# Side-chain swaps in a minibinder against a YbhB/YbcL family protein

The target was a YbhB/YbcL family Raf kinase inhibitor-like protein from Propionibacteriaceae. Its site consisted mostly of loops, with some strand residues, and offered prolines, aromatic rings and exposed backbone groups.

Target sequence: MKVPQPRLTRTMTVSSPAFTDGGPIPARFTCQGEGLSPALTWAGAPAAAVELALVVSDPDAPHGTFLHWLVTGIAPRDGRLPEGAAPTGSRELPNSARTPGWFAPCPPSGTHRYIFAVHAVDRRLRGESSQHVLDEIADHTIAWGSLTGLVRAR

Starting minibinder, 89 residues: KSELEELVDYWAQQVMQAYRKELKRLSPEVRKELKKEFKKKLKKEFKKNKDDEEIFASNASIFGFAEKVFLKILKKYIEKYKEEFEKNA

Backbone model:
Amino acid sequence: MKVPQPRLTRTMTVSSPAFTDGGPIPARFTCQGEGLSPALTWAGAPAAAVELALVVSDPDAPHGTFLHWLVTGIAPRDGRLPEGAAPTGSRELPNSARTPGWFAPCPPSGTHRYIFAVHAVDRRLRGESSQHVLDEIADHTIAWGSLTGLVRAR
Amino acid sequence: KSELEELVDYWAQQVMQAYRKELKRLSPEVRKELKKEFKKKLKKEFKKNKDDEEIFASNASIFGFAEKVFLKILKKYIEKYKEEFEKNA
């Protein structure tokens, strides 16, 4: 998957009560445990935003970036998400394991980065495929932020 | 630790995670046996198909290819251990 890499300065914040930016993701949010999605908090959506999108990816996968979670239709304002859930009214698109929703981190070796990016876009995301939606996000991002967690293979 | 072995390790792990619920219905010993057979077959299939641009076009296409290899092996193991599998639903 080719995921958005905006050249804009990050003006949104993304955080989790489960881990710090650059820190380890607890095992319960990986294949080493239950595999739940972690709780997330985001802030700083600009007034011009029409929609938010959540993109969770592994750039350290051996054959290009692995898409772990793609969520669209998120309300364009500050918000939060409990663990194990998607935002009410959102749309979950297929991940790189070809199913909609969260696919838990599962590196077989080394330490991989998992990037939780929130994008504010200035138009509705209408793509019917995950790659088309990712391209729309890349074309229409007006603000973004990210949180990076690490998973070490066991 | 060749590039091929890293590829096999990665994709076997992702596919087996996707079928975690089914695999947990088999004993740890059976899962180890299945994993070894899957990795051996996947290595052969990746080597045989190394120049196939459709297979390696995206992570989703690679996953789909590895999944097809896995499902044939999983079906064999479910049939071989049918009573255990049905009991541990």

On the binder's first helix, Y10, Q13, Q14 and Q17 faced a target surface that included F66, F103, C106 and P108. Binder F56, N59 and I62 met the target's H63–F66 stretch, and binder F63 lay against target A97 and R98.

All structures and effects on binding were computed predictions, not measurements. Each round applied swaps to the baseline, the best design so far.

## Round 1: Q14L/Q17K

With Q14L/Q17K applied, binding was predicted to drop sharply. Binder Q14 and Q17 had hydrogen-bonded to the backbone of target C106 and A104, respectively, and the variant could not be placed reliably. Leucine has no side-chain group for such a bond, and lysine brought charge to a largely nonpolar patch, so either swap could have been responsible.

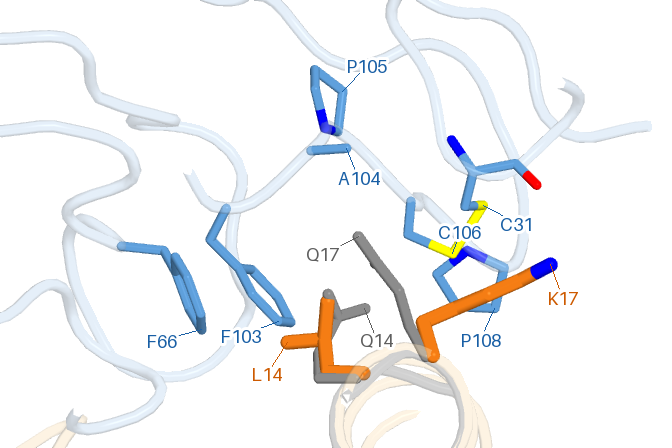
Q14L/Q17K laid onto the earlier pose near target F103, A104 and C106, with old side chains gray, new ones orange and target residues blue. Throughout, dashed lines are the polar contacts of just the one model drawn; only those that persist from model to model count as bonds in the text.

## Round 2: Q13L/F56W

On this prediction, Q13L/F56W made binding little different, and the baseline was retained. Binder L13 rested on target C106 and P108 as glutamine had. Binder W56 still lay against target H63, although the backbone hydrogen bond made by F56 was gone. Both positions appeared to tolerate replacements that preserved their packing.

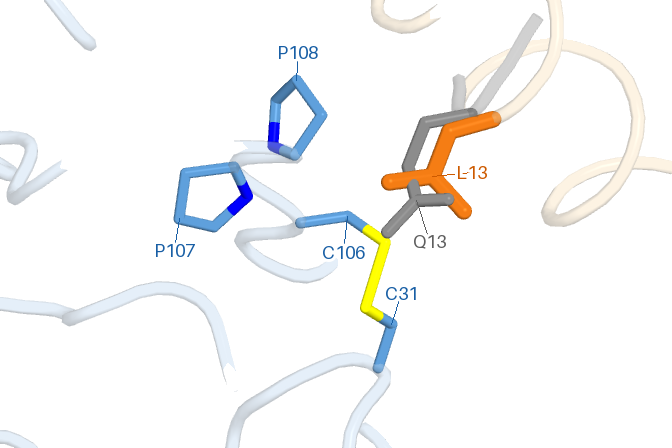
Q13L beside target C31, C106, P107 and P108.

## Round 3: Y10Q/R20M

Y10Q/R20M, compared with the baseline, was predicted to reduce affinity greatly. Binder Y10 had nestled among target A61, P62, F66, P108 and H112, while binder R20 had hydrogen-bonded to the backbone of target G33. No dependable binding mode emerged. Losing a ring suited to proline surfaces, the arginine's hydrogen bond, or both could have explained this.

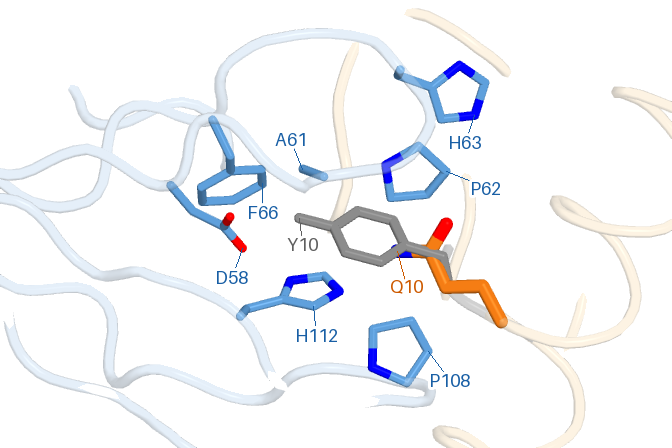
Y10Q among target A61, P62, F66, P108 and H112.

## Round 4: Y10H/Q14M

Predicted affinity for Y10H/Q14M was severely compromised, and the binder's position became uncertain. Histidine offered a smaller, more polar ring to the target surface between P62 and P108. Methionine lacked the amide with which binder Q14 had bonded to the backbone of target C106. The two effects could not be separated.

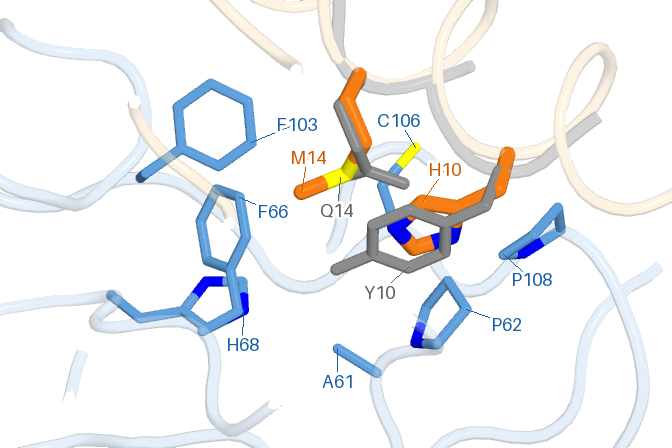
Y10H/Q14M with target P62, F66, F103, C106 and P108.

## Round 5: Y10L/F63Y

The modelled affinity conferred by Y10L/F63Y trailed the baseline's by a wide margin. There was no trustworthy pose from which to read new contacts. Leucine kept binder position 10 hydrophobic but removed its flat ring, suggesting that hydrophobicity alone was insufficient. The hydroxyl added to binder F63, which had touched target A97 and R98, might also have contributed.

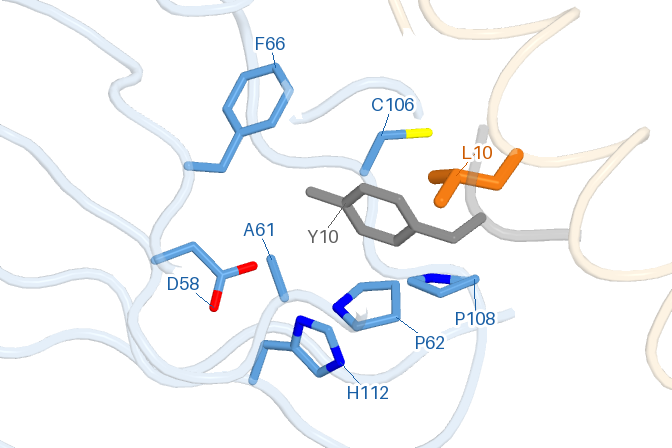
Y10L near target A61, P62, F66, P108 and H112.

## Round 6: Q14H/F63D

The Q14H/F63D variant was expected to bind far less tightly than the baseline, and its placement was unresolved. Histidine may have been unable to reproduce the glutamine's hydrogen bond to target C106. Aspartate could in principle have paired with target R98, but it gave up the ring that had covered that residue and target A97.

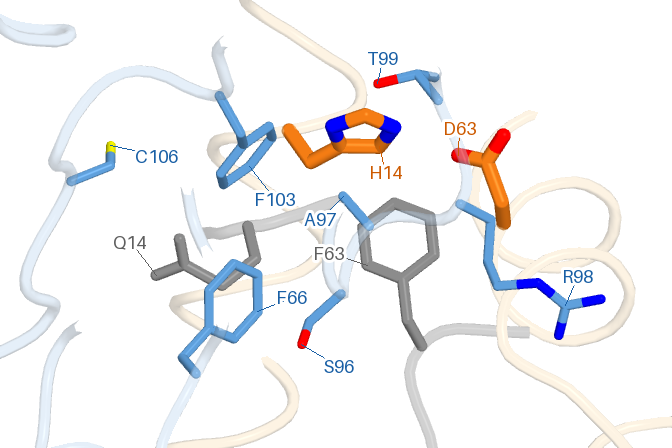
Q14H/F63D with target A97, R98, F103 and C106.

## Round 7: Q14E/F56N

When Q14E/F56N was applied, predicted binding fell steeply. Binder E14 touched target F66 but lost the packing against target F103 and the bond to the C106 backbone. Binder N56 had no stable contact, whereas F56 had engaged target H63. Binder D9 also left target P108, and new contacts from binder W11, Q13 and N59 did not compensate. Glutamate resembles glutamine in shape but cannot donate a side-chain hydrogen bond when charged, which plausibly explained part of the loss.

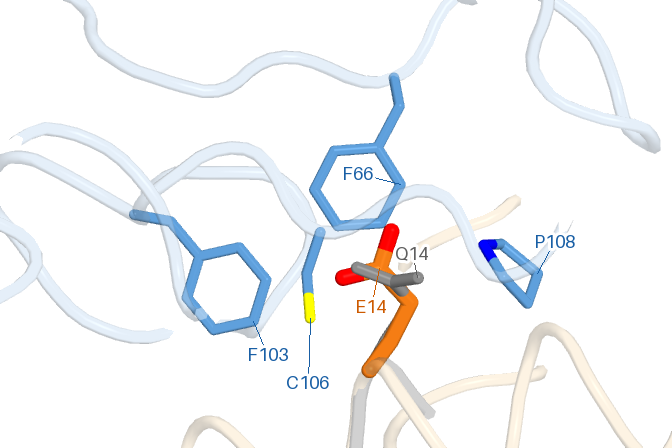
Q14E beside target F66, F103, C106 and P108.

## Round 8: Q13W/G64W

By this computation, Q13W/G64W made binding much weaker. Binder Q13 had lain against target C106 and P108, and binder G64 had only grazed target R98. The variant yielded no convincing arrangement, so crowding by one or both tryptophans remained a conjecture.

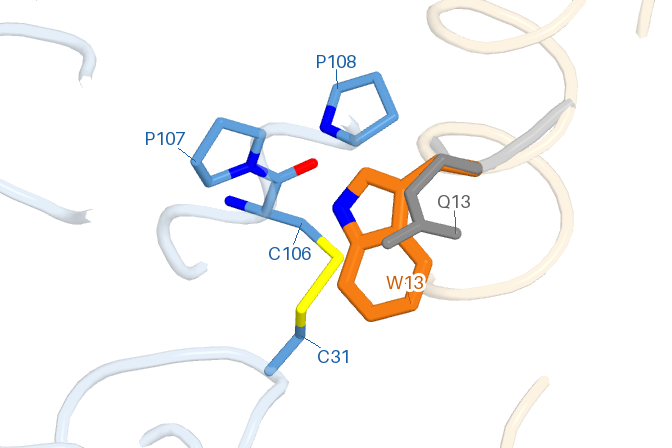
Q13W laid onto the earlier pose beside target C31, C106, P107 and P108.

## Round 9: Q17L/I62S

Relative to the baseline, Q17L/I62S was predicted to enhance affinity, and both swaps were carried forward. Binder L17 gave up the hydrogen bond to the target A104 backbone but kept the packing against target C31, F103, A104 and C106. That largely nonpolar patch probably suited leucine. Binder S62 only brushed target H63, against which isoleucine had packed.

Elsewhere, binder W11 gained contact with target P62 and H63, and binder Q13 bonded to the target C106 backbone. Binder Y10 withdrew from target A61 and F66, and binder F63 from target R98. Neither swap could be credited alone.

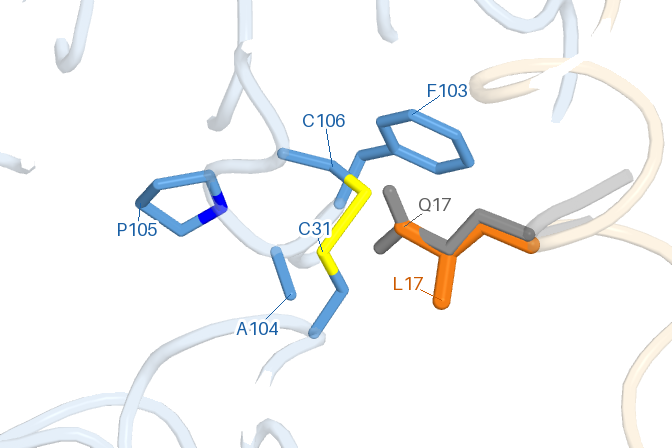
Q17L against target C31, F103, A104 and C106.

## Round 10: Y10I/A18G

Computed affinity for Y10I/A18G was heavily compromised, with no reliable pose. Binder Y10 had still packed against target P62 and P108, and branched isoleucine was probably a poor substitute for its ring. Binder A18 had made only glancing contact with target F103, but glycine could have destabilized the helix.

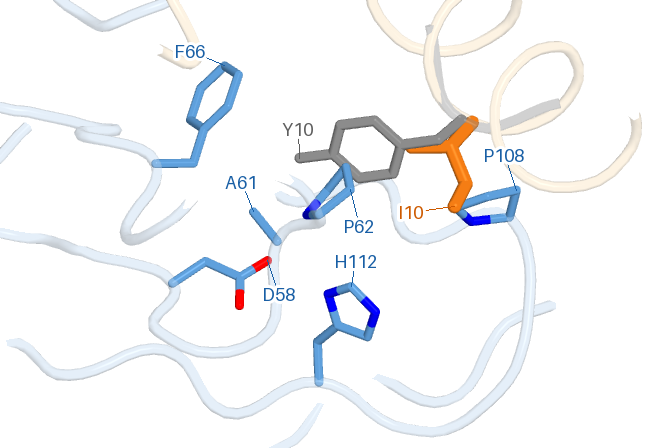
Y10I laid onto the earlier pose near target P62, F66, P108 and H112.

## Round 11: D9Y/A60N

The predicted affinity of D9Y/A60N fell far short of the baseline's. Binder Y9 packed against target P108, which aspartate had scarcely reached. Binder N60 skimmed target S96 and R98, as alanine had, and also target N95. Binder R20 lost its packing against target C31. These modest changes did not explain so large a decline.

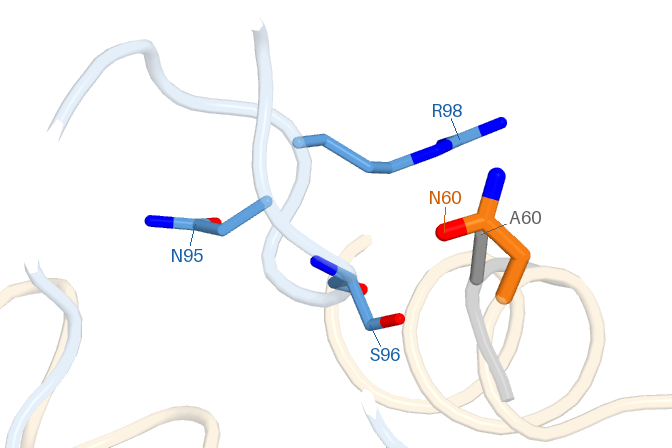
A60N near target N95, S96 and R98.

## Round 12: Y10A/N59D

The Y10A/N59D complex was modelled as much less tight than the baseline, and its geometry was uncertain. Alanine removed the ring that had met target P62 and P108. Binder N59 had hydrogen-bonded to the backbone of target H63, G64 and T65, and aspartate replaced its donor group with a negative charge. Either loss might have sufficed.

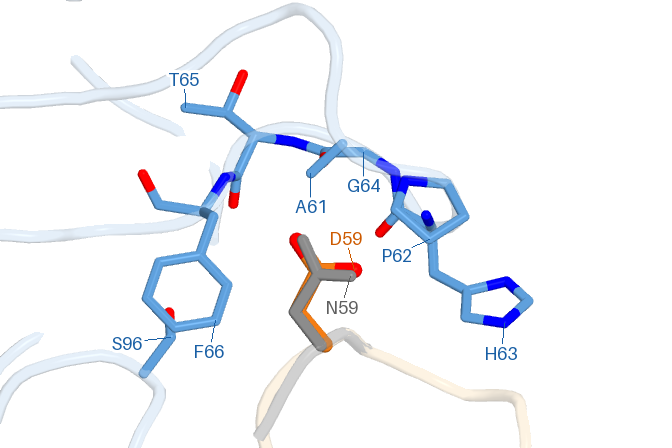
N59D laid onto the earlier pose beside target H63, G64, T65 and F66.

## Round 13: A18S/F56M

With A18S/F56M in place, predicted binding went down. Binder S18 made only marginal contact with target A97 and F103. Binder M56 hardly reached target H63, suggesting that a flexible chain served less well there than an aromatic ring. Binder S62 gained a hydrogen bond to target H63, but binder W11, L17 and R20 lost packing against target H63, A104 and C31, respectively.

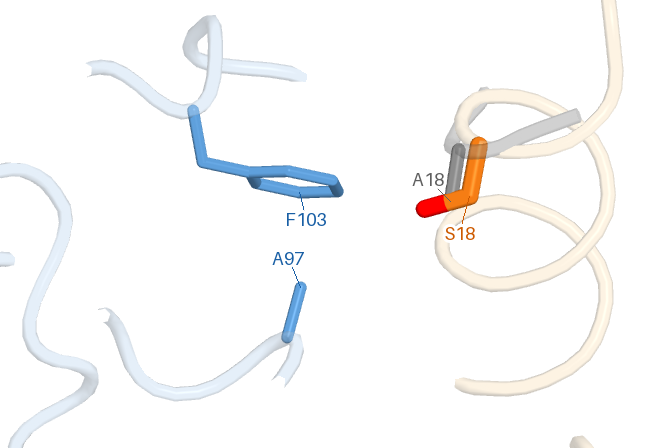
A18S beside target A97 and F103.

## Round 14: K24R/N59S

On this prediction, K24R/N59S made binding stronger, and the variant became the baseline. Binder S59 kept the bond to the target T65 backbone and the packing against target F66. It gave up asparagine's contacts with target H63 and G64, bonding instead to target S96 and the M1 backbone. Binder Y10 regained target A61, F66 and H112, while binder W11 left target P62 and H63.

Binder position 24 had no persistent target contact before or after. The compact serine hydroxyl was therefore the likelier contributor, although it was not tested alone.

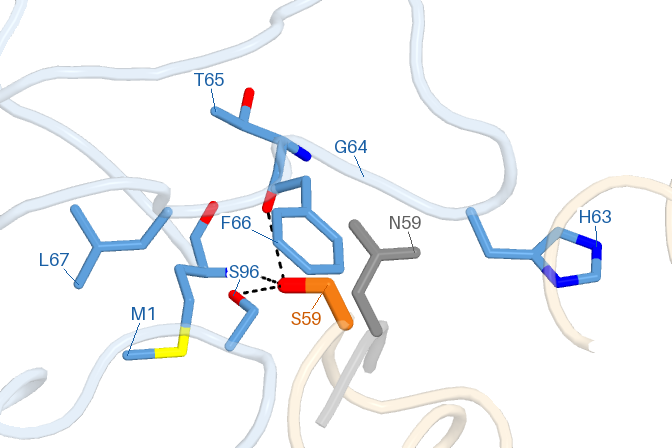
N59S among target M1, H63, G64, T65, F66 and S96.

## Round 15: Q14N/R20H

Against the baseline, Q14N/R20H was predicted to reduce affinity. Binder N14 retained target F103 and the bond to the C106 backbone, but the shorter amide no longer reached target F66. Binder H20 made no lasting contact, whereas arginine had bonded to the backbone of target C31 and G33. Binder Q13 lost its bond to target P107, and binder L17 its contact with target A104, although binder W11 gained target P62 and H63. Reduced reach at either swapped position could have accounted for the decline.

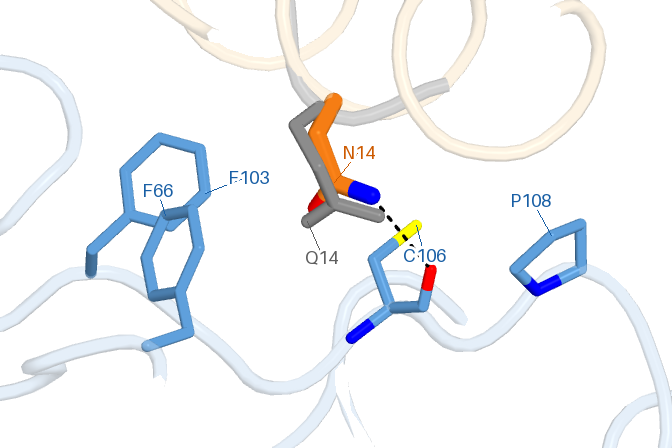
Q14N beside target F66, F103, C106 and P108.

## Q17L/K24R/N59S/I62S and the target's preferences

The best design came from round 14 and carried Q17L/K24R/N59S/I62S. It was predicted to bind far better than the starting design, with a confidently modelled interface.

Final sequence: KSELEELVDYWAQQVMLAYRKELRRLSPEVRKELKKEFKKKLKKEFKKNKDDEEIFASSASSFGFAEKVFLKILKKYIEKYKEEFEKNA

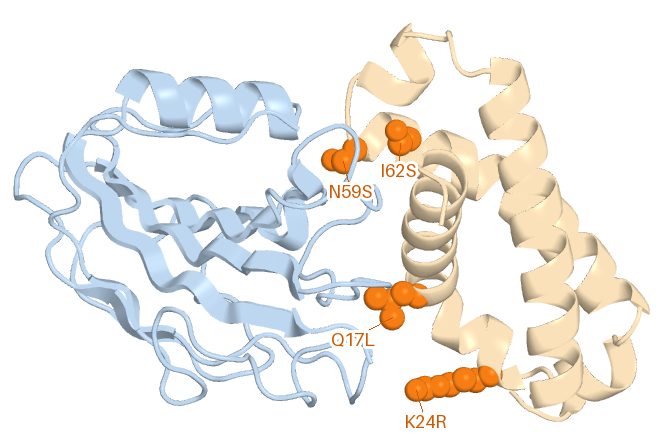
The whole final complex, with the target pale blue, the binder pale orange and the Q17L/K24R/N59S/I62S side chains as orange spheres.

Because all swaps came in pairs, preferences at single positions remained inferences. On the binder's first helix, the predictions favored tyrosine at 10, among target P62, F66 and P108, and glutamine at 14, which both reached target F66 and bonded to the C106 backbone. They also favored leucine at 17 on the nonpolar patch around target F103, and arginine at 20 to reach the backbone of target C31 and G33. Binder position 13 accepted glutamine or leucine.

On the later helices, the predictions favored an aromatic ring at 56 against target H63, a small neutral hydrogen-bonding residue at 59, and phenylalanine at 63 beside target S96 and A97. Serine was accommodated at binder position 62, and binder E67, never varied, formed a salt bridge with target R98.

The predictions argued against replacing binder Y10 or Q14, even conservatively, and against shortening R20. Variants with acidic residues at binder positions 14, 59 or 63 also fared poorly, as did Q13W/G64W and D9Y/A60N. Overall, they favored rings and nonpolar side chains against the target's prolines and aromatics, with hydrogen-bond donors positioned to meet its exposed backbone.